# A minibinder for a RecO N-terminal domain-containing protein

The target is the DNA replication/recombination mediator RecO N-terminal domain-containing protein from Bacteria candidate phyla.

Target sequence: MIEYSTKAVVLKRVPKGDFDEVITLYTKDMGKISARAKGIRKITSKLSGHLQVGSLVTARLLRKTDIQLIDAFSHRSGLTGPLHRFLLFIEAMTHHDAPDLHFWYGVEYAVENSVFVSGPQELRNRVYRRFLDILGFGSKFAKCGNCGDGKIAYFLPSDIMFLCSNSMKKVASESHEVVEI

Starting binder sequence: MSKEEIIKKLIYKLKRQGFSEFKDLLQDPEFQEFVENETIKKIKEFGGELNLSEEEMKEIAKEVVERLKK

Co-folded model of the target and the binder:
Amino acid sequence: MIEYSTKAVVLKRVPKGDFDEVITLYTKDMGKISARAKGIRKITSKLSGHLQVGSLVTARLLRKTDIQLIDAFSHRSGLTGPLHRFLLFIEAMTHHDAPDLHFWYGVEYAVENSVFVSGPQELRNRVYRRFLDILGFGSKFAKCGNCGDGKIAYFLPSDIMFLCSNSMKKVASESHEVVEI
Amino acid sequence: MSKEEIIKKLIYKLKRQGFSEFKDLLQDPEFQEFVENETIKKIKEFGGELNLSEEEMKEIAKEVVERLKK
């Protein structure tokens, strides 16, 4: 049984049974993980307030056969539509147990400095292009994955696909994951 | 705490928080302005230990950005 402490961003929370949740975290030291938070749904839980979706936390974890989240601390919160899309981007573009320090430091900056809470659209677009470069999906010579047009404006993480504006309207207009770039 | 010490602390904090991944974006005026505004927010978070005017905070934020561009 090994205890870890790591910085992380809370990507999502899913109920598990009556009192527990499974928390998906993107972590500095362990990559993307799923951890069980026992008793977090109980009225007496003090942990729940520190695990708001989109928060940057310091998390204490126990590794057994699975991973248990035993403590967390955060000092910032605030979820916006752009931030929620960024969390979906992180989840879609990362693999479990695969740390990537360059990507982590970009995520840490973007969350800590409210890029997707208070940043203007053009800034968010440039930041996404930088994340894609870090991940090895450079946008400079990319073409639309639907029609081949060279003037891309969107990225669809689930398909790893660049899109022009016309194709985005046709194939991704109702997507919760598509990001403007 | 002197202005120089404040500037150095802010730059150190930004570099620890992954700013280097976005340094090239400082060529964009929108990113430059965003960094300045976030720096002012961080100065205000230092609380009552600092007796800085709004103009002094803006001056410090601009100097932080200029040094980060270096």

All structures and binding outcomes here are computational predictions, not measurements.

## Binder helices 2 and 3

Q: Say we engineer F22M, L25F and E30R into the binder. Is the prediction a gain, a loss, or no real change in binding?

A: A large loss, with no reliable bound pose. In the starting binder, F22 nestles among target G106, Y109, V127, R130 and F131, while L25 meets target R126 and E30 meets target E122. Losing the well-surrounded F22 ring is a plausible cause, but the substitutions cannot be separated.

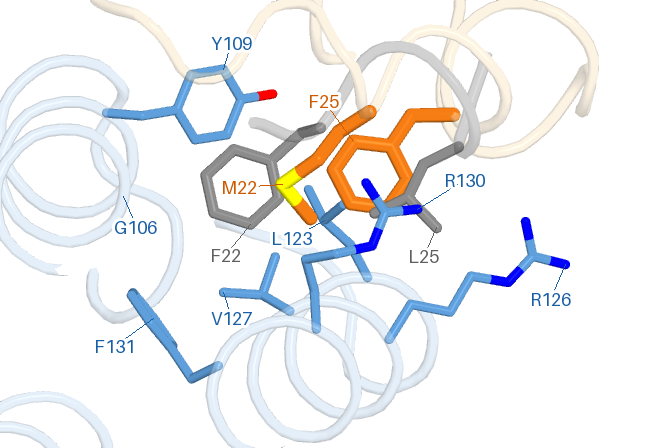
F22M and L25F near target Y109, R126 and F131, with old side chains gray, new ones orange and target residues blue. These views use one predicted model apiece and draw its polar contacts as dashes; the text counts only contacts that most of the models share.

Q: Would you expect F34K to loosen the binder's hold on the target?

A: Yes, the predicted hold is far looser, and no convincing complex forms. F34, on binder helix 3, rests against target V115, G119 and L123. This nonpolar patch probably offers a charged lysine nothing in return for shedding water.

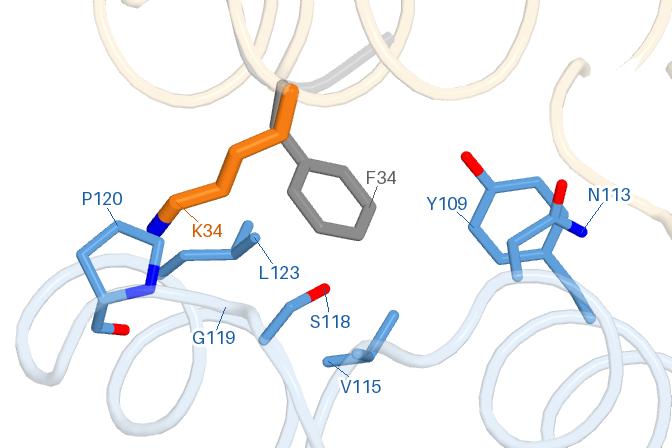
F34K, overlaid on the earlier pose, near target V115, G119 and L123.

Q: Is the E30L variant predicted to be the better binder?

A: Yes, and it becomes the running best. On helix 3, E30 lies against target E122, a like charge. Leucine keeps that contact and adds target P120 and L123, although binder L25 loses touch with target R126. Less repulsion and more nonpolar packing could both contribute.

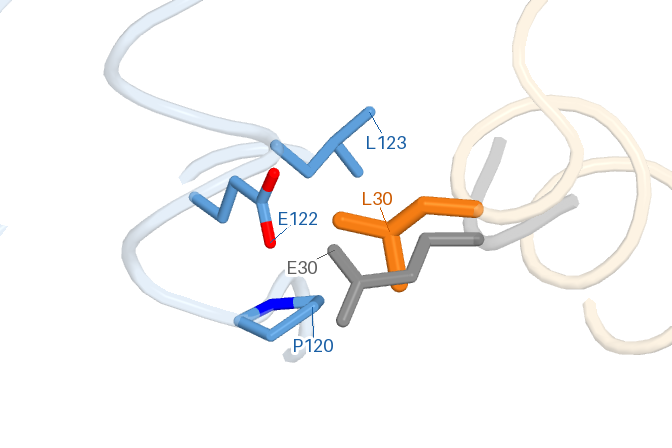
E30L beside target P120, E122 and L123.

Q: Does the variant with G18E, L30F and F34Y lose predicted affinity?

A: Yes, a great deal, and its placement becomes uncertain. G18 sits in a binder loop that grazes target Y105 and Y109, where glutamate adds charge and limits backbone freedom. The other substitutions enlarge side chains already touching target L123. Crowding or loop strain could be responsible.

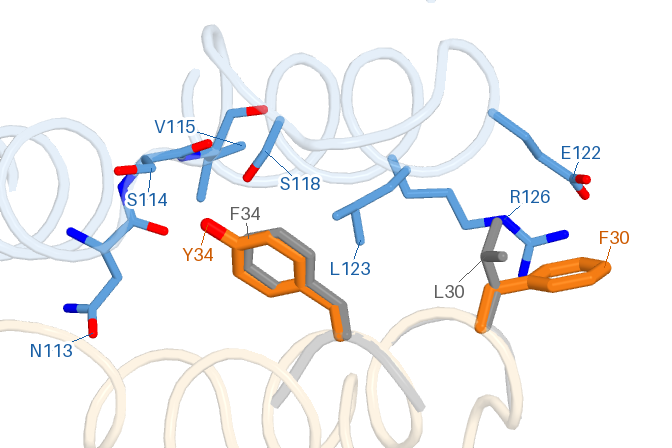
L30F and F34Y, overlaid on the earlier pose, near target V115, E122 and L123.

## Target Y105, Y109 and the neighboring loop

Q: Say we introduce K15N and S20F. Does predicted binding rise, fall or stay level?

A: It rises, and both substitutions join E30L in the running best. S20, on binder helix 2, has no lasting target contact, whereas F20 leans against target Y105. Position 15, on helix 1, stays out of steady contact. The new aromatic pairing is the likelier explanation, though it is not tested alone.

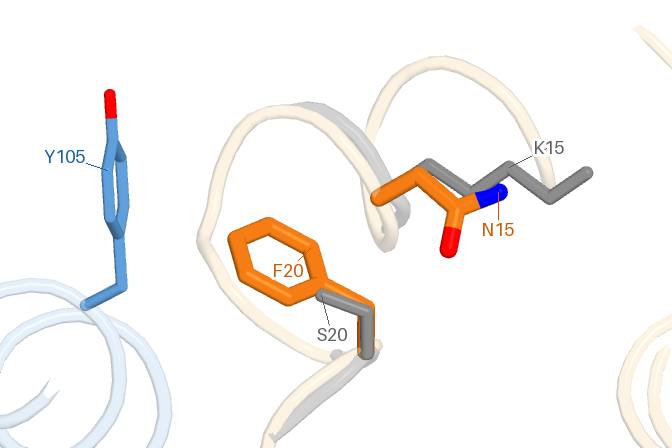
S20F and K15N, with target Y105.

Q: Would you expect F34Y with E38A to weaken the binder's grip?

A: Yes, the modelled grip is far weaker. Y34 hydrogen-bonds to the target backbone at N113, S114 and V115, but gives up the contact with target G119. Alanine removes the hydrogen bond from binder E38 to target S118, and binder K42 loses its bond to target N113. New hydrogen bonds need not repay those that disappear.

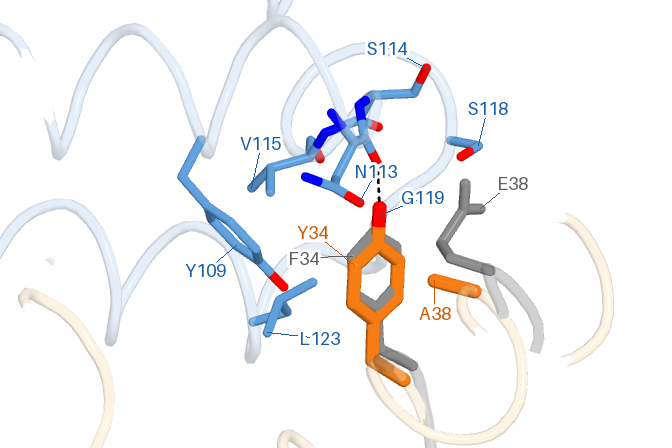
F34Y and E38A near target N113, S114, V115 and S118.

Q: Is the variant with Q17D, F34Q and K42Q predicted to beat the running best?

A: No, it is predicted far worse, and the binder shifts. Position 17 loses its backbone hydrogen bond with target Y109, and position 42 its bond to target N113. Q34 finds hydrogen bonds in the target loop but abandons packing against V115 and G119 there. New salt bridges, from binder D24 to target R130 and binder E38 to target R76, apparently cannot compensate.

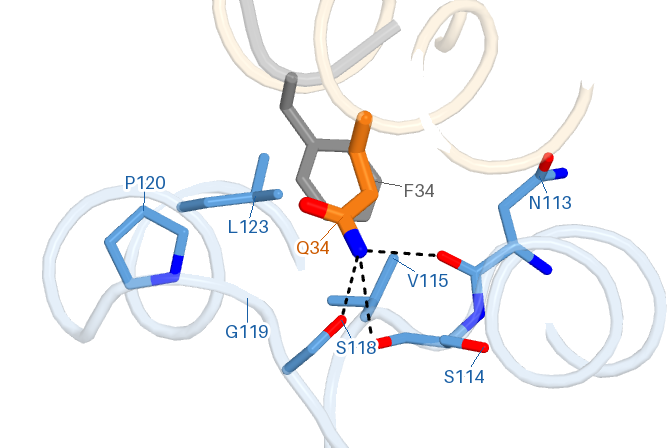
F34Q near target N113, S114, S118 and L123.

Q: Does combining Q17N, F19M and F22R cost predicted affinity?

A: Yes, heavily, and no dependable pose emerges. All of the replaced binder residues engage target Y109. Arginine also brings positive charge into a largely nonpolar site beside target R130, a likely mismatch, though the other substitutions may share the blame.

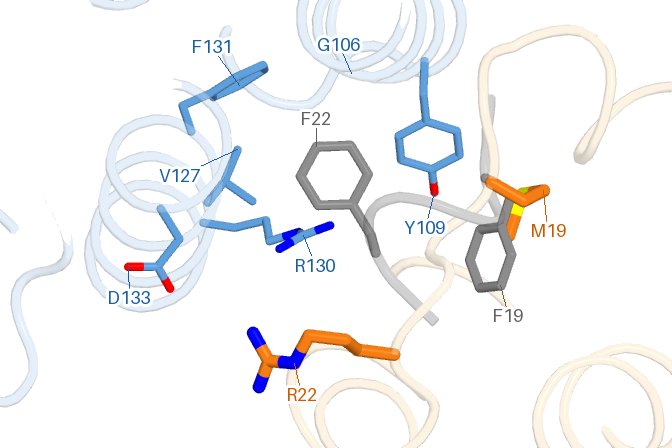
F22R and F19M, overlaid on the earlier pose, near target Y109, R130 and F131.

Q: Say we make F20M and K42A. Gain, loss, or no real change in computed binding?

A: A loss. M20 does not maintain the ring's contact with target Y105, and A42 cannot replace lysine's hydrogen bond to target N113. Binder E38 also lets go of target S118. This fits a useful role for F20, K42 or both.

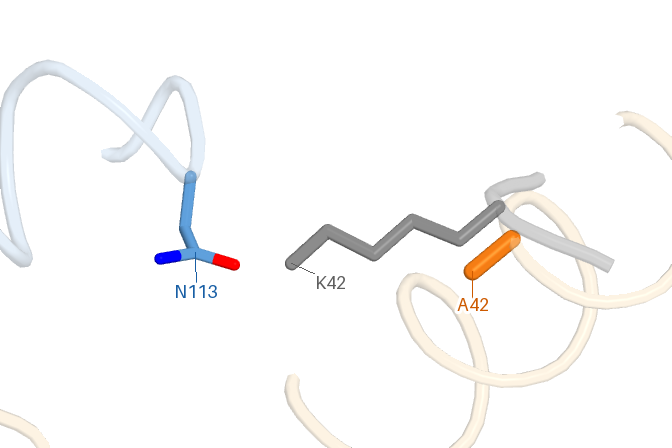
K42A beside target N113.

Q: Would you expect T39N to loosen the binder's hold?

A: Yes, the predicted loss is large. Neither side chain at this helix 3 position steadily touches the target, so direct contacts do not explain it. Binder E21 loses contact with target I134 and binder E38 its bond to target S118, suggesting an indirect effect, perhaps because asparagine suits helices poorly.

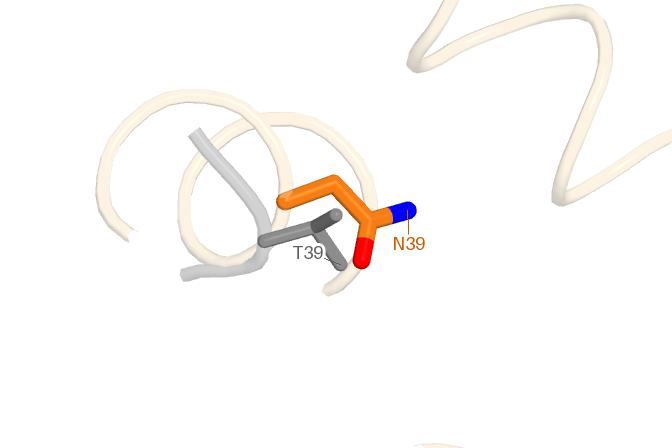
T39N, with no target residue near enough to be drawn.

Q: Is the variant with I11V, R16E and F19I predicted to bind better?

A: Yes, and all three substitutions enter the running best. The contacts offer little explanation. On binder helix 1, position 11 still lacks steady contact and position 16 still only brushes target Y105 and E108. I19 touches target Y109 as F19 does, so that contact needs no ring. Binder E21 loses target I134 here too, which argues against that contact being essential.

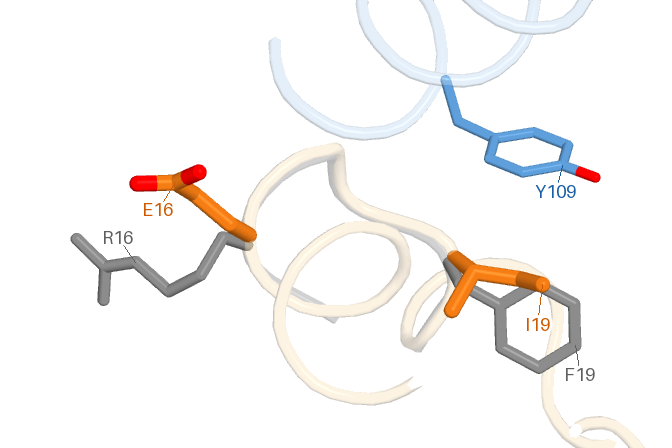
R16E and F19I, with target Y109.

## The target helix around L123 and R126

Q: Does the variant with E16I, D28F and L30E lose affinity in the prediction?

A: Yes, by a wide margin, leaving no trustworthy pose. Binder E16 hardly meets the target, but D28, in a binder loop, forms a salt bridge with target R126 that phenylalanine cannot make. L30E reverses an earlier gain by returning an acid beside target E122. Both of these charge changes probably hurt.

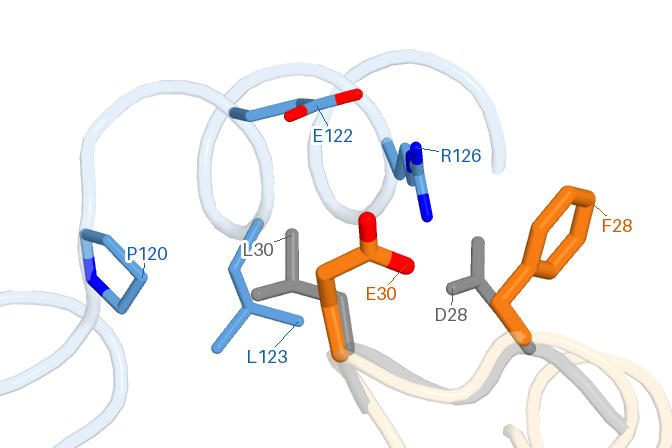
L30E and D28F, overlaid on the earlier pose, near target E122, L123 and R126.

Q: Say we build in I19T and L30S. Is binding predicted to improve, decline or hold steady?

A: It declines sharply. T19 still reaches target Y109, but S30 loses leucine's packing against target E122 and L123. Binder Q17 also drops a hydrogen bond to target N113, although binder F34 and E38 gain contact there. Shrinking the nonpolar surface at either substituted position could explain the result.

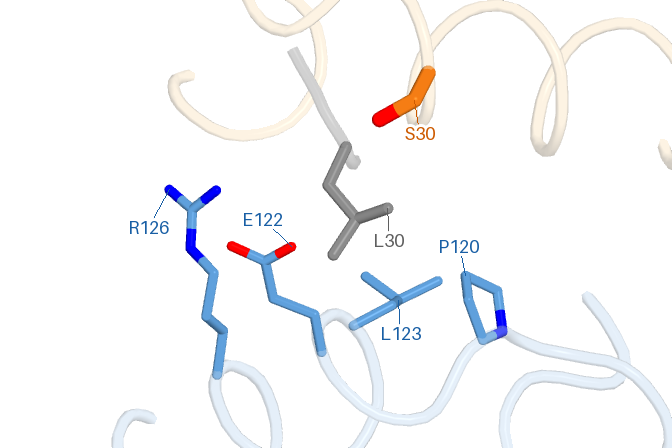
L30S near target P120, E122 and L123.

Q: Would you expect L14D, D28P and F31V to slacken the hold on the target?

A: Yes, the computed hold is far weaker, and the pose moves. P28 touches target R126 without the salt bridge. V31 keeps target L123 but no longer spans to Y109, and D14 loses leucine's glancing contacts with target Y109 and N113. Binder Q17 loses its hydrogen bonds to both, suggesting that the disruption spreads beyond the substituted sites.

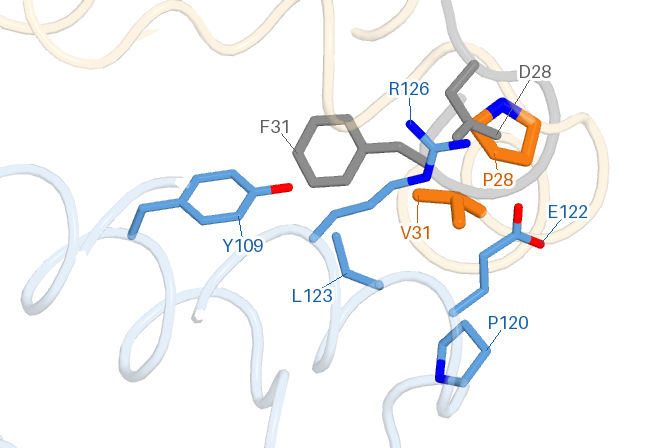
F31V and D28P near target Y109, L123 and R126.

## Between the target helices

Q: Is the variant with E21Y and F22W predicted to be the stronger binder?

A: No, it is predicted far weaker. Binder E21 hydrogen-bonds to target H102 and forms a salt bridge with target R130. Tyrosine loses both, though the backbone hydrogen bond to R130 survives. W22 touches the same target residues as F22. The lost polar pairings are the visible suspects, but tryptophan's bulk may also matter.

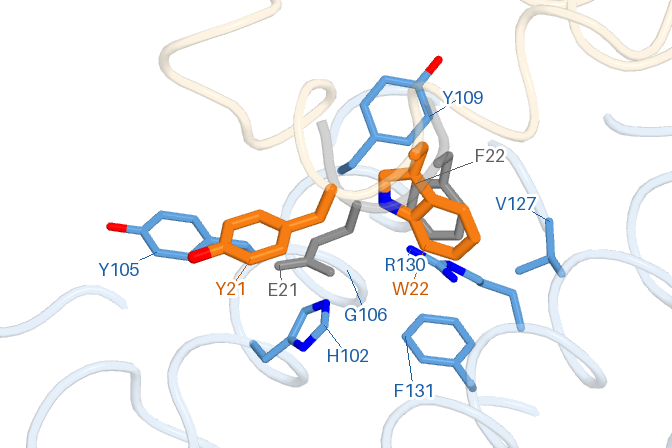
F22W and E21Y near target H102, Y109, R130 and F131.

Q: Does the variant with L14M, F31K and V35F lose modelled affinity?

A: Yes, the loss is large, and the binder cannot be placed with confidence. Lysine replaces the helix 3 ring bridging target Y109 and L123, probably putting charge against nonpolar surface. Binder L14 and V35 only skim target Y109, but replacing them could disturb the binder's own packing.

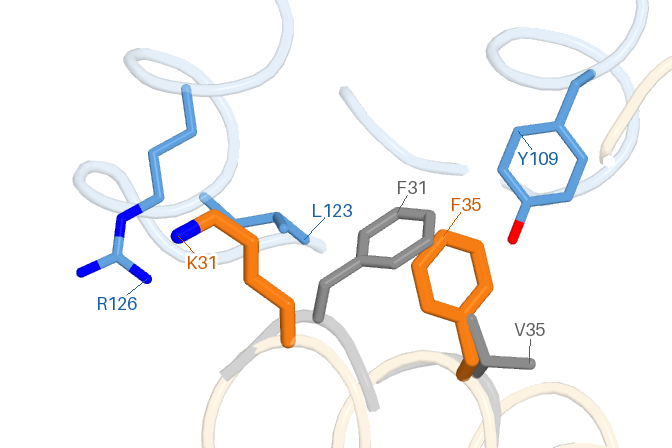
F31K and V35F, overlaid on the earlier pose, near target Y109, L123 and R126.

## The whole interface

The best design overall carries I11V, K15N, R16E, F19I, S20F and E30L. It is predicted to bind far better than the starting design, with a confidently modelled interface.

Final binder sequence: MSKEEIIKKLVYKLNEQGIFEFKDLLQDPLFQEFVENETIKKIKEFGGELNLSEEEMKEIAKEVVERLKK

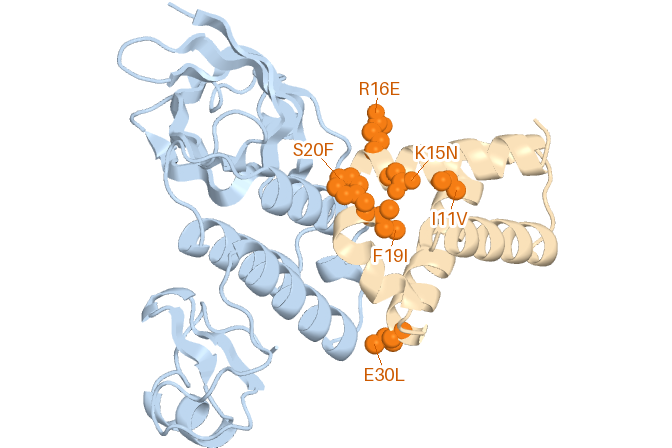
The final complex, with the target pale blue, the binder pale orange and side chains that differ from the start as orange spheres.

The predictions favor a nonpolar center: binder F22 between the target helices, F31 across target Y109 and L123, and F34 against target V115, G119 and L123. Around it they favor leucine at binder position 30 and, less certainly, an aromatic ring at position 20 against target Y105. Isoleucine suffices at position 19.

The favored design also keeps a set of polar partners. Binder E21 and D28 offer acids to target R130 and R126, binder Q17 and K42 hydrogen-bond to target N113, and binder E38 bonds to target S118. The backbone of Q17 also pairs with that of target Y109.

The predictions disfavor charged or polar replacements for the central phenylalanines, an acid facing target E122, and removal of the salt bridges, although much of this evidence comes from combined substitutions. They also disfavor asparagine at binder position 39, a reminder that a residue without steady target contact is not necessarily free to change.